The target is the peptidase C51 domain of the Staphylococcus aureus N-acetylmuramoyl-L-alanine amidase Sle1.

Target sequence: ASATTTNRGYNTPVFSHQNLYTWGQCTYHVFNRRAEIGKGISTYWWNANNWDNAAAADGYTIDNRPTVGSIAQTDVGYYGHVMFVERVNNDGSILVSEMNYSAAPGILTYRTVPAYQVNNYRYIH

Starting antibody Fv, numbered sequentially along each chain: VH: EVQLVQSGAEVKKPGSSVKVSCKASGYTVILPQAHWVRQAPGQGLEWIGEIQDKNGKTKYNQKFKDRATLTVDKSTSTAYMELSSLRSEDTAVYYCAREVTYRGKPPETVWGQGTLVTVSS VL: DIQMTQSPSSVSASVGDRVTITCKASQSIGDELAWYQQKPGKSPKLLIYKEYGRASGVPSRFSDSGSGTDFTLTISSLQPEDFATYFCQQHSEGRLTFGGGTKVEIK

In silico complex, binder last:
């Protein structure tokens, strides 16, 4: 439901925490990007694979639909991975920004997730 | 407040196995993983391994890899550690420890009370 | 594996003394270090996560310093209840490793 979804009513609590995630990690990057758009998140969510559960406990809406500014989260890897959704394209693909994925910690990279892979992630709004 | 309650002390013969339980109780919290650590008499702390609640993935100290098995039962919030082929040097207090993430608070590490396992011939 | 070298192994001190305990990591662990107190017959108790500060209920006389490889726990004015063994623990890599412990004895 693209035009009349619960996405307009997302629960998005806002935190004003200092960033205590380890510098250069994926969590560090996403925390900063959320703060930059006025949707600051908790600094206490631990490892990336815990972020969906911890965000849900803090009252965030989580689903499989990307929105600009949402957090794409996967459990792939031992500690999981998170990235920031920079853009949602008309073909259903998304542009994400991330650290500590294809490059060393602290190096920001961007990649396009093709539409058929978008549902591999959970999205924290 | 989270409490970790471990199963009671055990006396075992060499060559047997032991399974120690660690049940989390108290407030509903997020428990991403459990660690198992032992302490031989008069000695320091030795990490055995860890298990993630979400997916059952494990990591082991290489020393224990072939003898230790970690499992979790998410429905009862209980973690288990089984150690096989016991030897006298396995006599120790075995602890579970868990990171706890709280709503809006800094995470903490909570420890069980410990389980004495005595291996004697 | 990251080895944690803790010193001293023991210290005898009087109530009111300043006690300093050090840990050295074999490679940089940033701020991913914790300090624990363990009293005889009891499980370890978290005192400080370097990242987050003192755990709830831990008195302000416990403080820490350092980053990277060299870390210090300080008890600014030793109290009778501070008789215990203290451990550092790193959580930087996927395996936890602990310092050998420092036994603090009060006369």

All structures here, and all verdicts on whether a substitution helps, harms or leaves binding unchanged, come from computation rather than measurement.

## Candidate 1

What does heavy-chain P106I, in CDR-H3, do to the starting design?

Prediction: It underperforms severely in silico, so the starting design remains the running best. Heavy-chain P106 rests against target Y44, whereas the isoleucine variant yields no reliable model of the complex. Proline restricts the backbone and may hold this loop in a shape that fits the target.

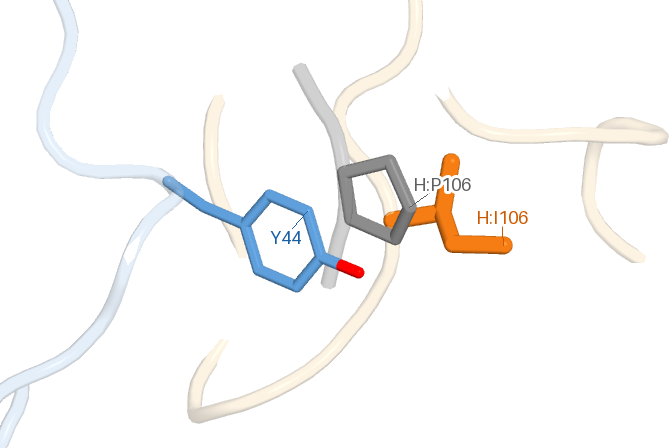
Heavy-chain P106I beside target Y44, with the old side chain gray, the new one orange and the target blue. The close-ups each come from a single predicted structure, whose polar contacts are dashed; the discussion ignores those that don't recur across predictions.

## Candidate 2

How does heavy-chain Q33E/T101L/T109I, spanning CDR-H1 and CDR-H3, fare?

Prediction: It is predicted to bind more tightly and becomes the running best. Heavy-chain Q33 only grazes target N47, but E33 hydrogen-bonds to it. Heavy-chain L101 keeps threonine's contact with target W46 while giving up its hydrogen bond to N50. Heavy-chain position 109 makes no lasting contact either way. Target Y79 also gains hydrogen bonds from both chains. No single substitution can be credited.

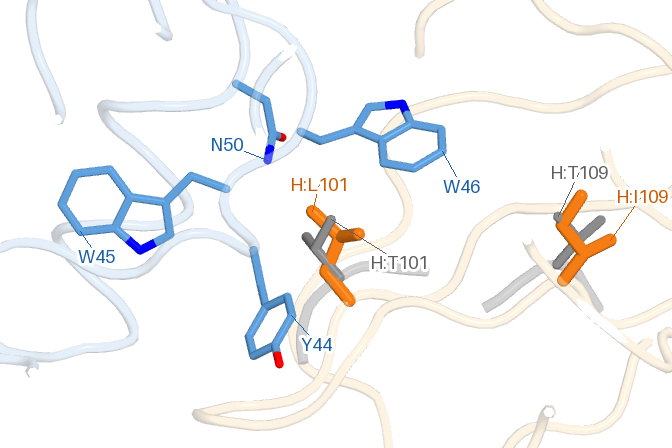
Heavy-chain T101L/T109I with target Y44, W45, W46 and N50.

## Candidate 3

What follows from heavy-chain E33Y/E50Y/K59M, in CDR-H1 and CDR-H2?

Prediction: It is expected to bind far more weakly and is dropped. Heavy-chain Y33 adds contacts with target N49, but Y50 trades glutamate's hold on target Y78 for a bond to its backbone, and M59 loses lysine's bond to target Y79. Heavy-chain Q52 also loses its bonds to target N49 and Y78, perhaps displaced by the bulky tyrosines.

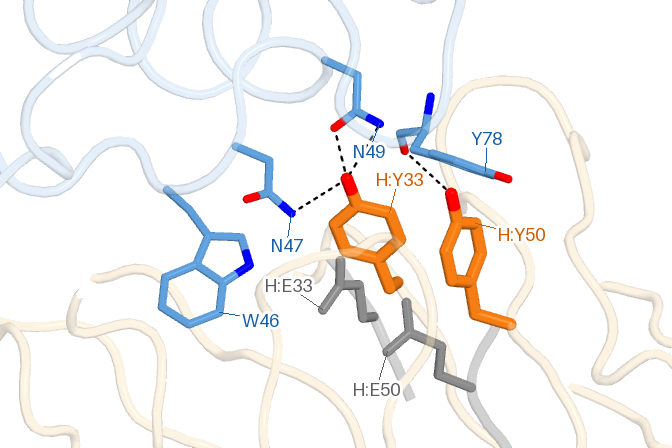
Heavy-chain E33Y/E50Y with target W46, N47, N49 and Y78.

## Candidate 4

How does light-chain I29V/E51P/H91W, one substitution in each CDR, compare?

Prediction: It slightly outperforms the running best in silico and replaces it. Before and after, light-chain positions 29 and 91 make no steady contact, and position 51 only brushes target L20. Heavy-chain E33 gains a hydrogen bond to target W46, while bonds to target D75 and Y79 are lost elsewhere. These contacts do not clearly explain the small gain.

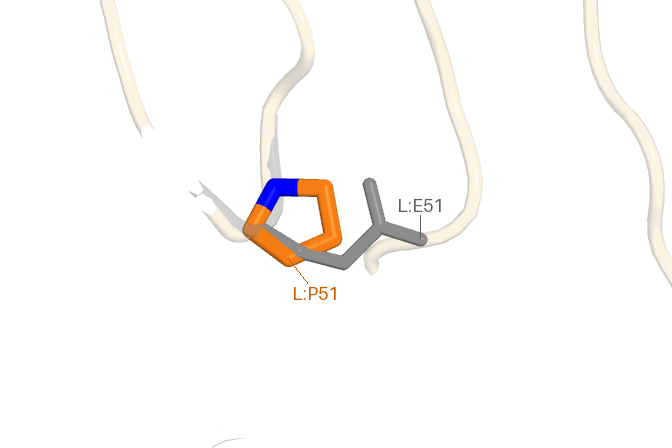
Light-chain E51P, with no target residue near enough to draw.

## Candidate 5

What is the effect of heavy-chain K57L/K59F/L101T, in CDR-H2 and CDR-H3?

Prediction: It is predicted to bind more weakly, and the running best stands. Heavy-chain L57 and F59 still lie against target Y78, but the lysines' hydrogen bonds to the target's G77 backbone and Y79 disappear. Heavy-chain T101 regains its bond to target N50. Lysine may suit this patch because it offers both a hydrocarbon stem and a polar tip.

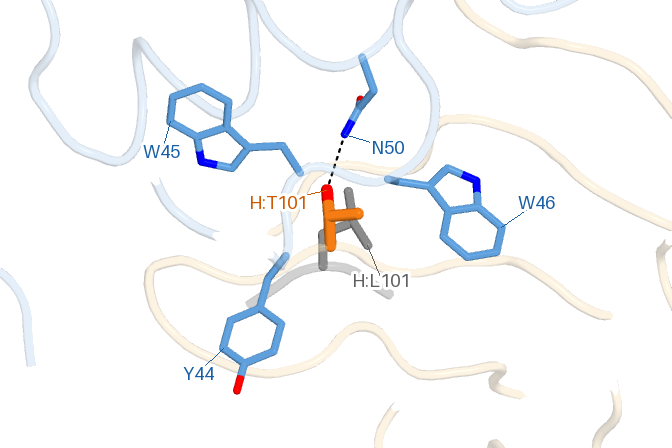
Heavy-chain L101T with target Y44, W45, W46 and N50.

## Candidate 6

What happens with heavy-chain E33W/E50F/P106V, which alters all three of that chain's CDRs?

Prediction: It underperforms by a wide margin in silico and is discarded. No dependable binding arrangement emerges. In the running best, heavy-chain E33 hydrogen-bonds to target W46 and N47, E50 to target Y78, and P106 touches target Y44. Added bulk, lost hydrogen bonds or a looser loop could each be responsible.

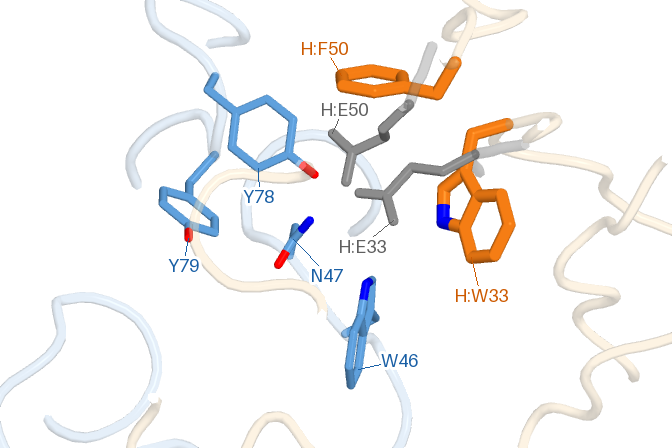
Heavy-chain E33W/E50F with target W46, N47, Y78 and Y79.

## Candidate 7

Where does heavy-chain I30W/Q52L/L101K, again one substitution per CDR, leave the design?

Prediction: It is modelled to bind more weakly and is not kept. Heavy-chain W30 covers target N53 and A54, as isoleucine does. Heavy-chain L52 still touches target Y78 but cannot make glutamine's hydrogen bonds, and K101 meets target W45 and A54 in place of W46. Either loss could matter, though the combination cannot separate them.

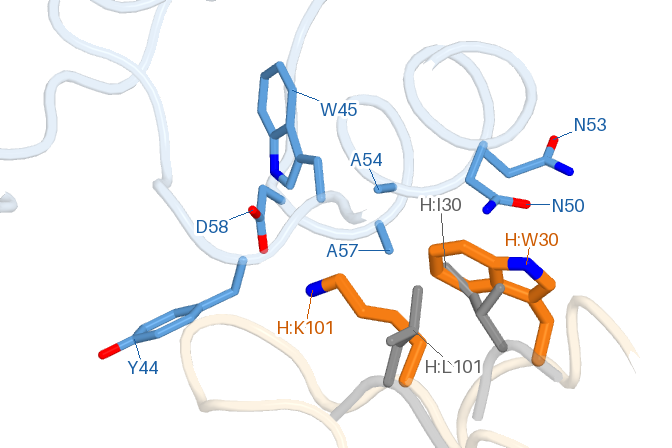
Heavy-chain I30W/L101K with target residues including W45, N50, N53 and A54.

## Candidate 8

What does heavy-chain E99L, in CDR-H3, do alone?

Prediction: It outperforms in silico and is carried forward as the running best. Both side chains contact target W46, but leucine probably suits the largely nonpolar indole because it avoids burying a charge without adding much bulk. Heavy-chain E33 and light-chain Y52 also settle against target W46, although E33 loses its hydrogen bond to target N47.

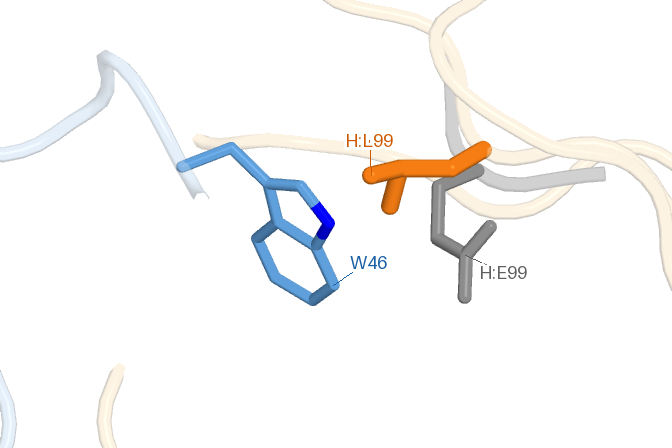
Heavy-chain E99L beside target W46.

## Candidate 9

How does the CDR-H3 reversion, heavy-chain L101T, fare by itself?

Prediction: Computed binding is about the same, so the running best keeps leucine. Threonine preserves the contact with target W46 and adds a hydrogen bond to N50, while heavy-chain I30 loses touch with target N53 and A54. These changes may cancel. The tie hints that the lysine replacements caused the decline in candidate 5, though the background there differs.

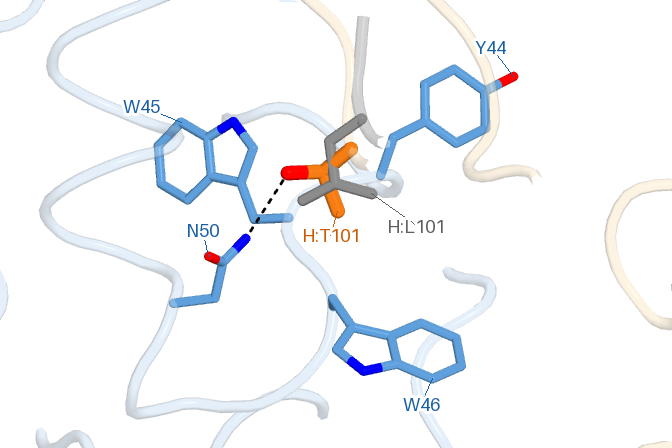
Heavy-chain L101T near target Y44, W45, W46 and N50.

## Candidate 10

What comes of heavy-chain Q52Y, in CDR-H2?

Prediction: It is predicted to bind much more weakly and is set aside. Glutamine bridges target N49 and the Y78 backbone with hydrogen bonds. Tyrosine instead bonds to target N47 and leans on N49 and Y79, while heavy-chain I30 and P32 lose contacts. The ring seems to break the bridge and disturb neighbouring CDR-H1.

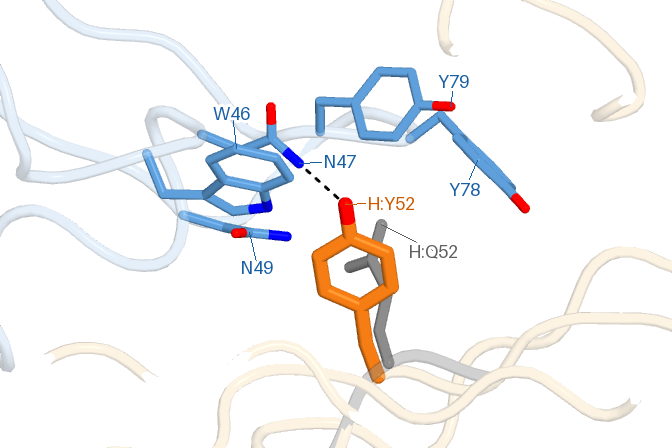
Heavy-chain Q52Y with target W46, N47, N49, Y78 and Y79.

## Candidate 11

How does heavy-chain P32H/L99E/P107E, in CDR-H1 and CDR-H3, perform?

Prediction: It greatly underperforms in silico, leaving the running best in place. The complex cannot be modelled with confidence. Beforehand, heavy-chain P32 touches target W46 and N50, L99 touches target W46, and P107 touches target Y44. Glutamate at heavy-chain position 99 is already disfavored, and removing two prolines while adding another charge may compound the cost.

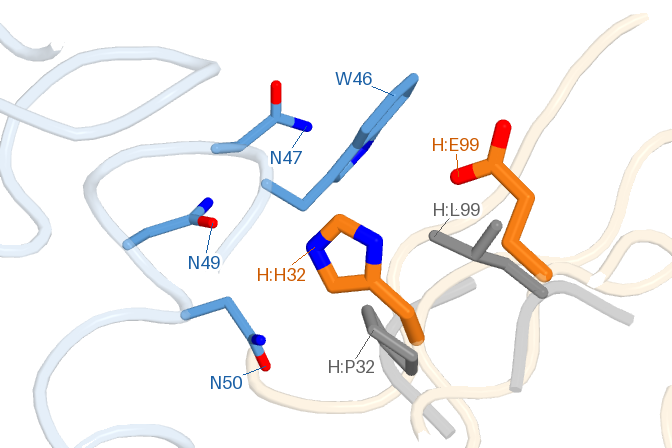
Heavy-chain P32H/L99E with target W46, N47, N49 and N50.

## Candidate 12

What is the result of heavy-chain L99T, in CDR-H3?

Prediction: It roughly matches the running best in silico, and leucine stays. Threonine also sits against target W46, with contacts elsewhere both gained and lost. This suggests that leucine's advantage over glutamate owes more to removing the charge than to its particular shape.

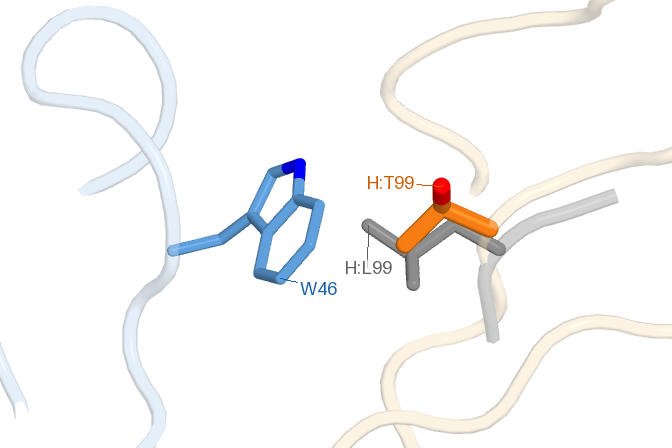
Heavy-chain L99T beside target W46.

## Candidate 13

What happens when heavy-chain E33Q/L99H joins light-chain P51E?

Prediction: The candidate is expected to bind far more weakly and is not adopted. Heavy-chain Q33 hydrogen-bonds to target W46 and N47 but lacks glutamate's packing against W46, which heavy-chain H99 still touches. Light-chain E51 only skims target L20, where proline now rests, and light-chain E32 loses its bond to target T22. These modest shifts do not fully explain so large a drop.

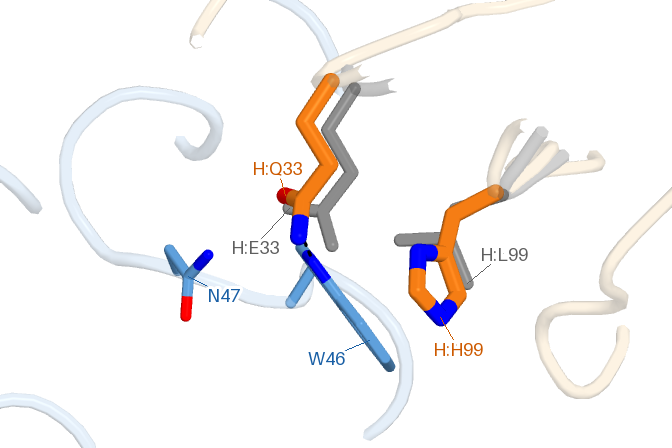
Heavy-chain E33Q/L99H with target W46 and N47.

## Candidate 14

How does heavy-chain P32F/L99Y/L101S, in CDR-H1 and CDR-H3, compare?

Prediction: It underperforms heavily in silico, and the running best is unchanged. All three replaced residues contact target W46. Heavy-chain F32 and Y99 still do, but S101 leaves it and scarcely reaches target Y44. Two added rings may crowd the tryptophan while serine leaves a gap, though neither effect is isolated.

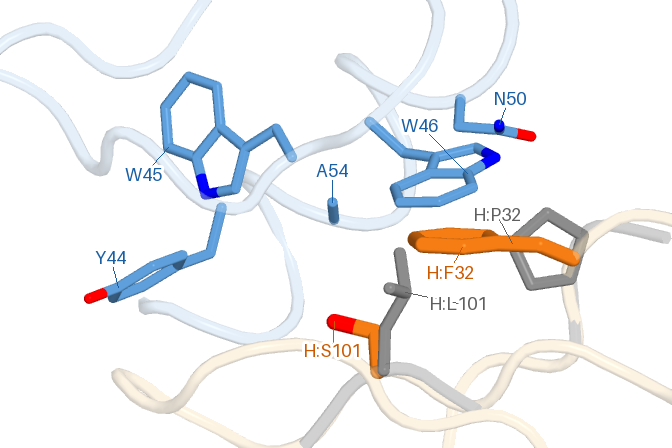
Heavy-chain P32F/L101S with target Y44, W45, W46, N50 and A54.

## Candidate 15

What does heavy-chain Q52N, in CDR-H2, do?

Prediction: It is predicted to bind far more weakly, so glutamine stays. Asparagine keeps the hydrogen bond to the target's Y78 backbone but loses both the packing there and the bond to target N49. CDR-H1 contacts also rearrange. One methylene shorter, the amide apparently cannot span both partners.

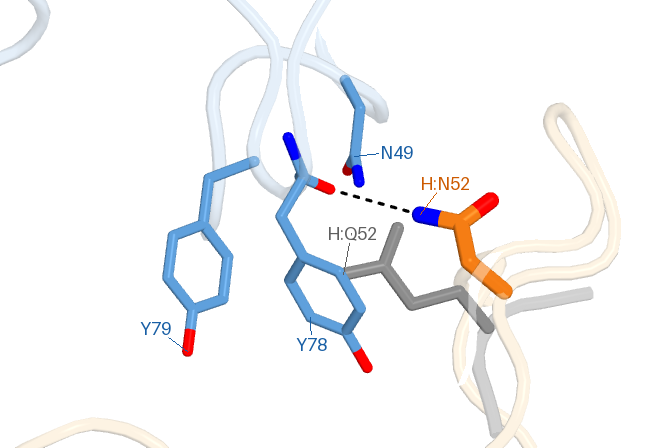
Heavy-chain Q52N with target N49, Y78 and Y79.

## The overall best

Candidate 8 is the overall best and is predicted to bind far more tightly than the starting design, with a confidently modelled interface. It carries heavy-chain Q33E/E99L/T101L/T109I and light-chain I29V/E51P/H91W.

Final sequence: VH: EVQLVQSGAEVKKPGSSVKVSCKASGYTVILPEAHWVRQAPGQGLEWIGEIQDKNGKTKYNQKFKDRATLTVDKSTSTAYMELSSLRSEDTAVYYCARLVLYRGKPPEIVWGQGTLVTVSS VL: DIQMTQSPSSVSASVGDRVTITCKASQSVGDELAWYQQKPGKSPKLLIYKPYGRASGVPSRFSDSGSGTDFTLTISSLQPEDFATYFCQQWSEGRLTFGGGTKVEIK

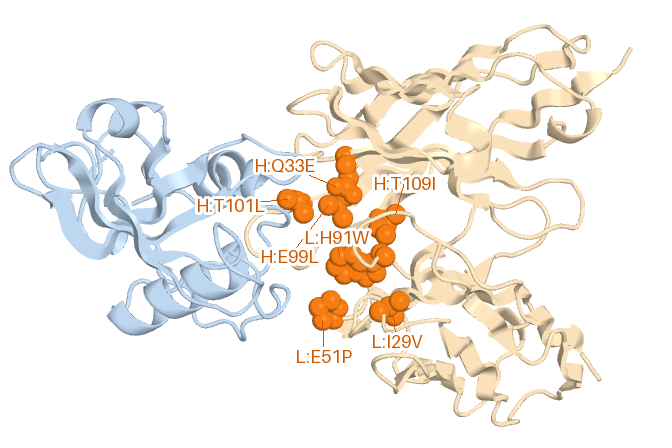
The whole final complex, with the target pale blue, the binder pale orange and side chains that differ from the start as orange spheres.

## What this target wants

The predictions favor enclosing target W46, here with heavy-chain P32, E33, L99 and L101 and light-chain Y49, Y52 and W91. Heavy-chain positions 99 and 101 suit uncharged side chains of modest size, with leucine and threonine about equal.

Around target N49, Y78 and Y79, they favor polar side chains with the right reach. Heavy-chain Q52 is the clearest case, supported by E50, K57 and K59. Heavy-chain K54 forms salt bridges with target D52 and D75, though no candidate tests it. Against target Y44, the models favor keeping heavy-chain P106 and, less certainly, P107.

On the heavy chain, the predictions argue against shortening or enlarging Q52, replacing P106 and placing glutamate at position 99. Aromatic residues at heavy-chain positions 32, 33, 50 and 99, and nonpolar replacements for K57 and K59, also look unfavorable, although that evidence comes only from combined substitutions.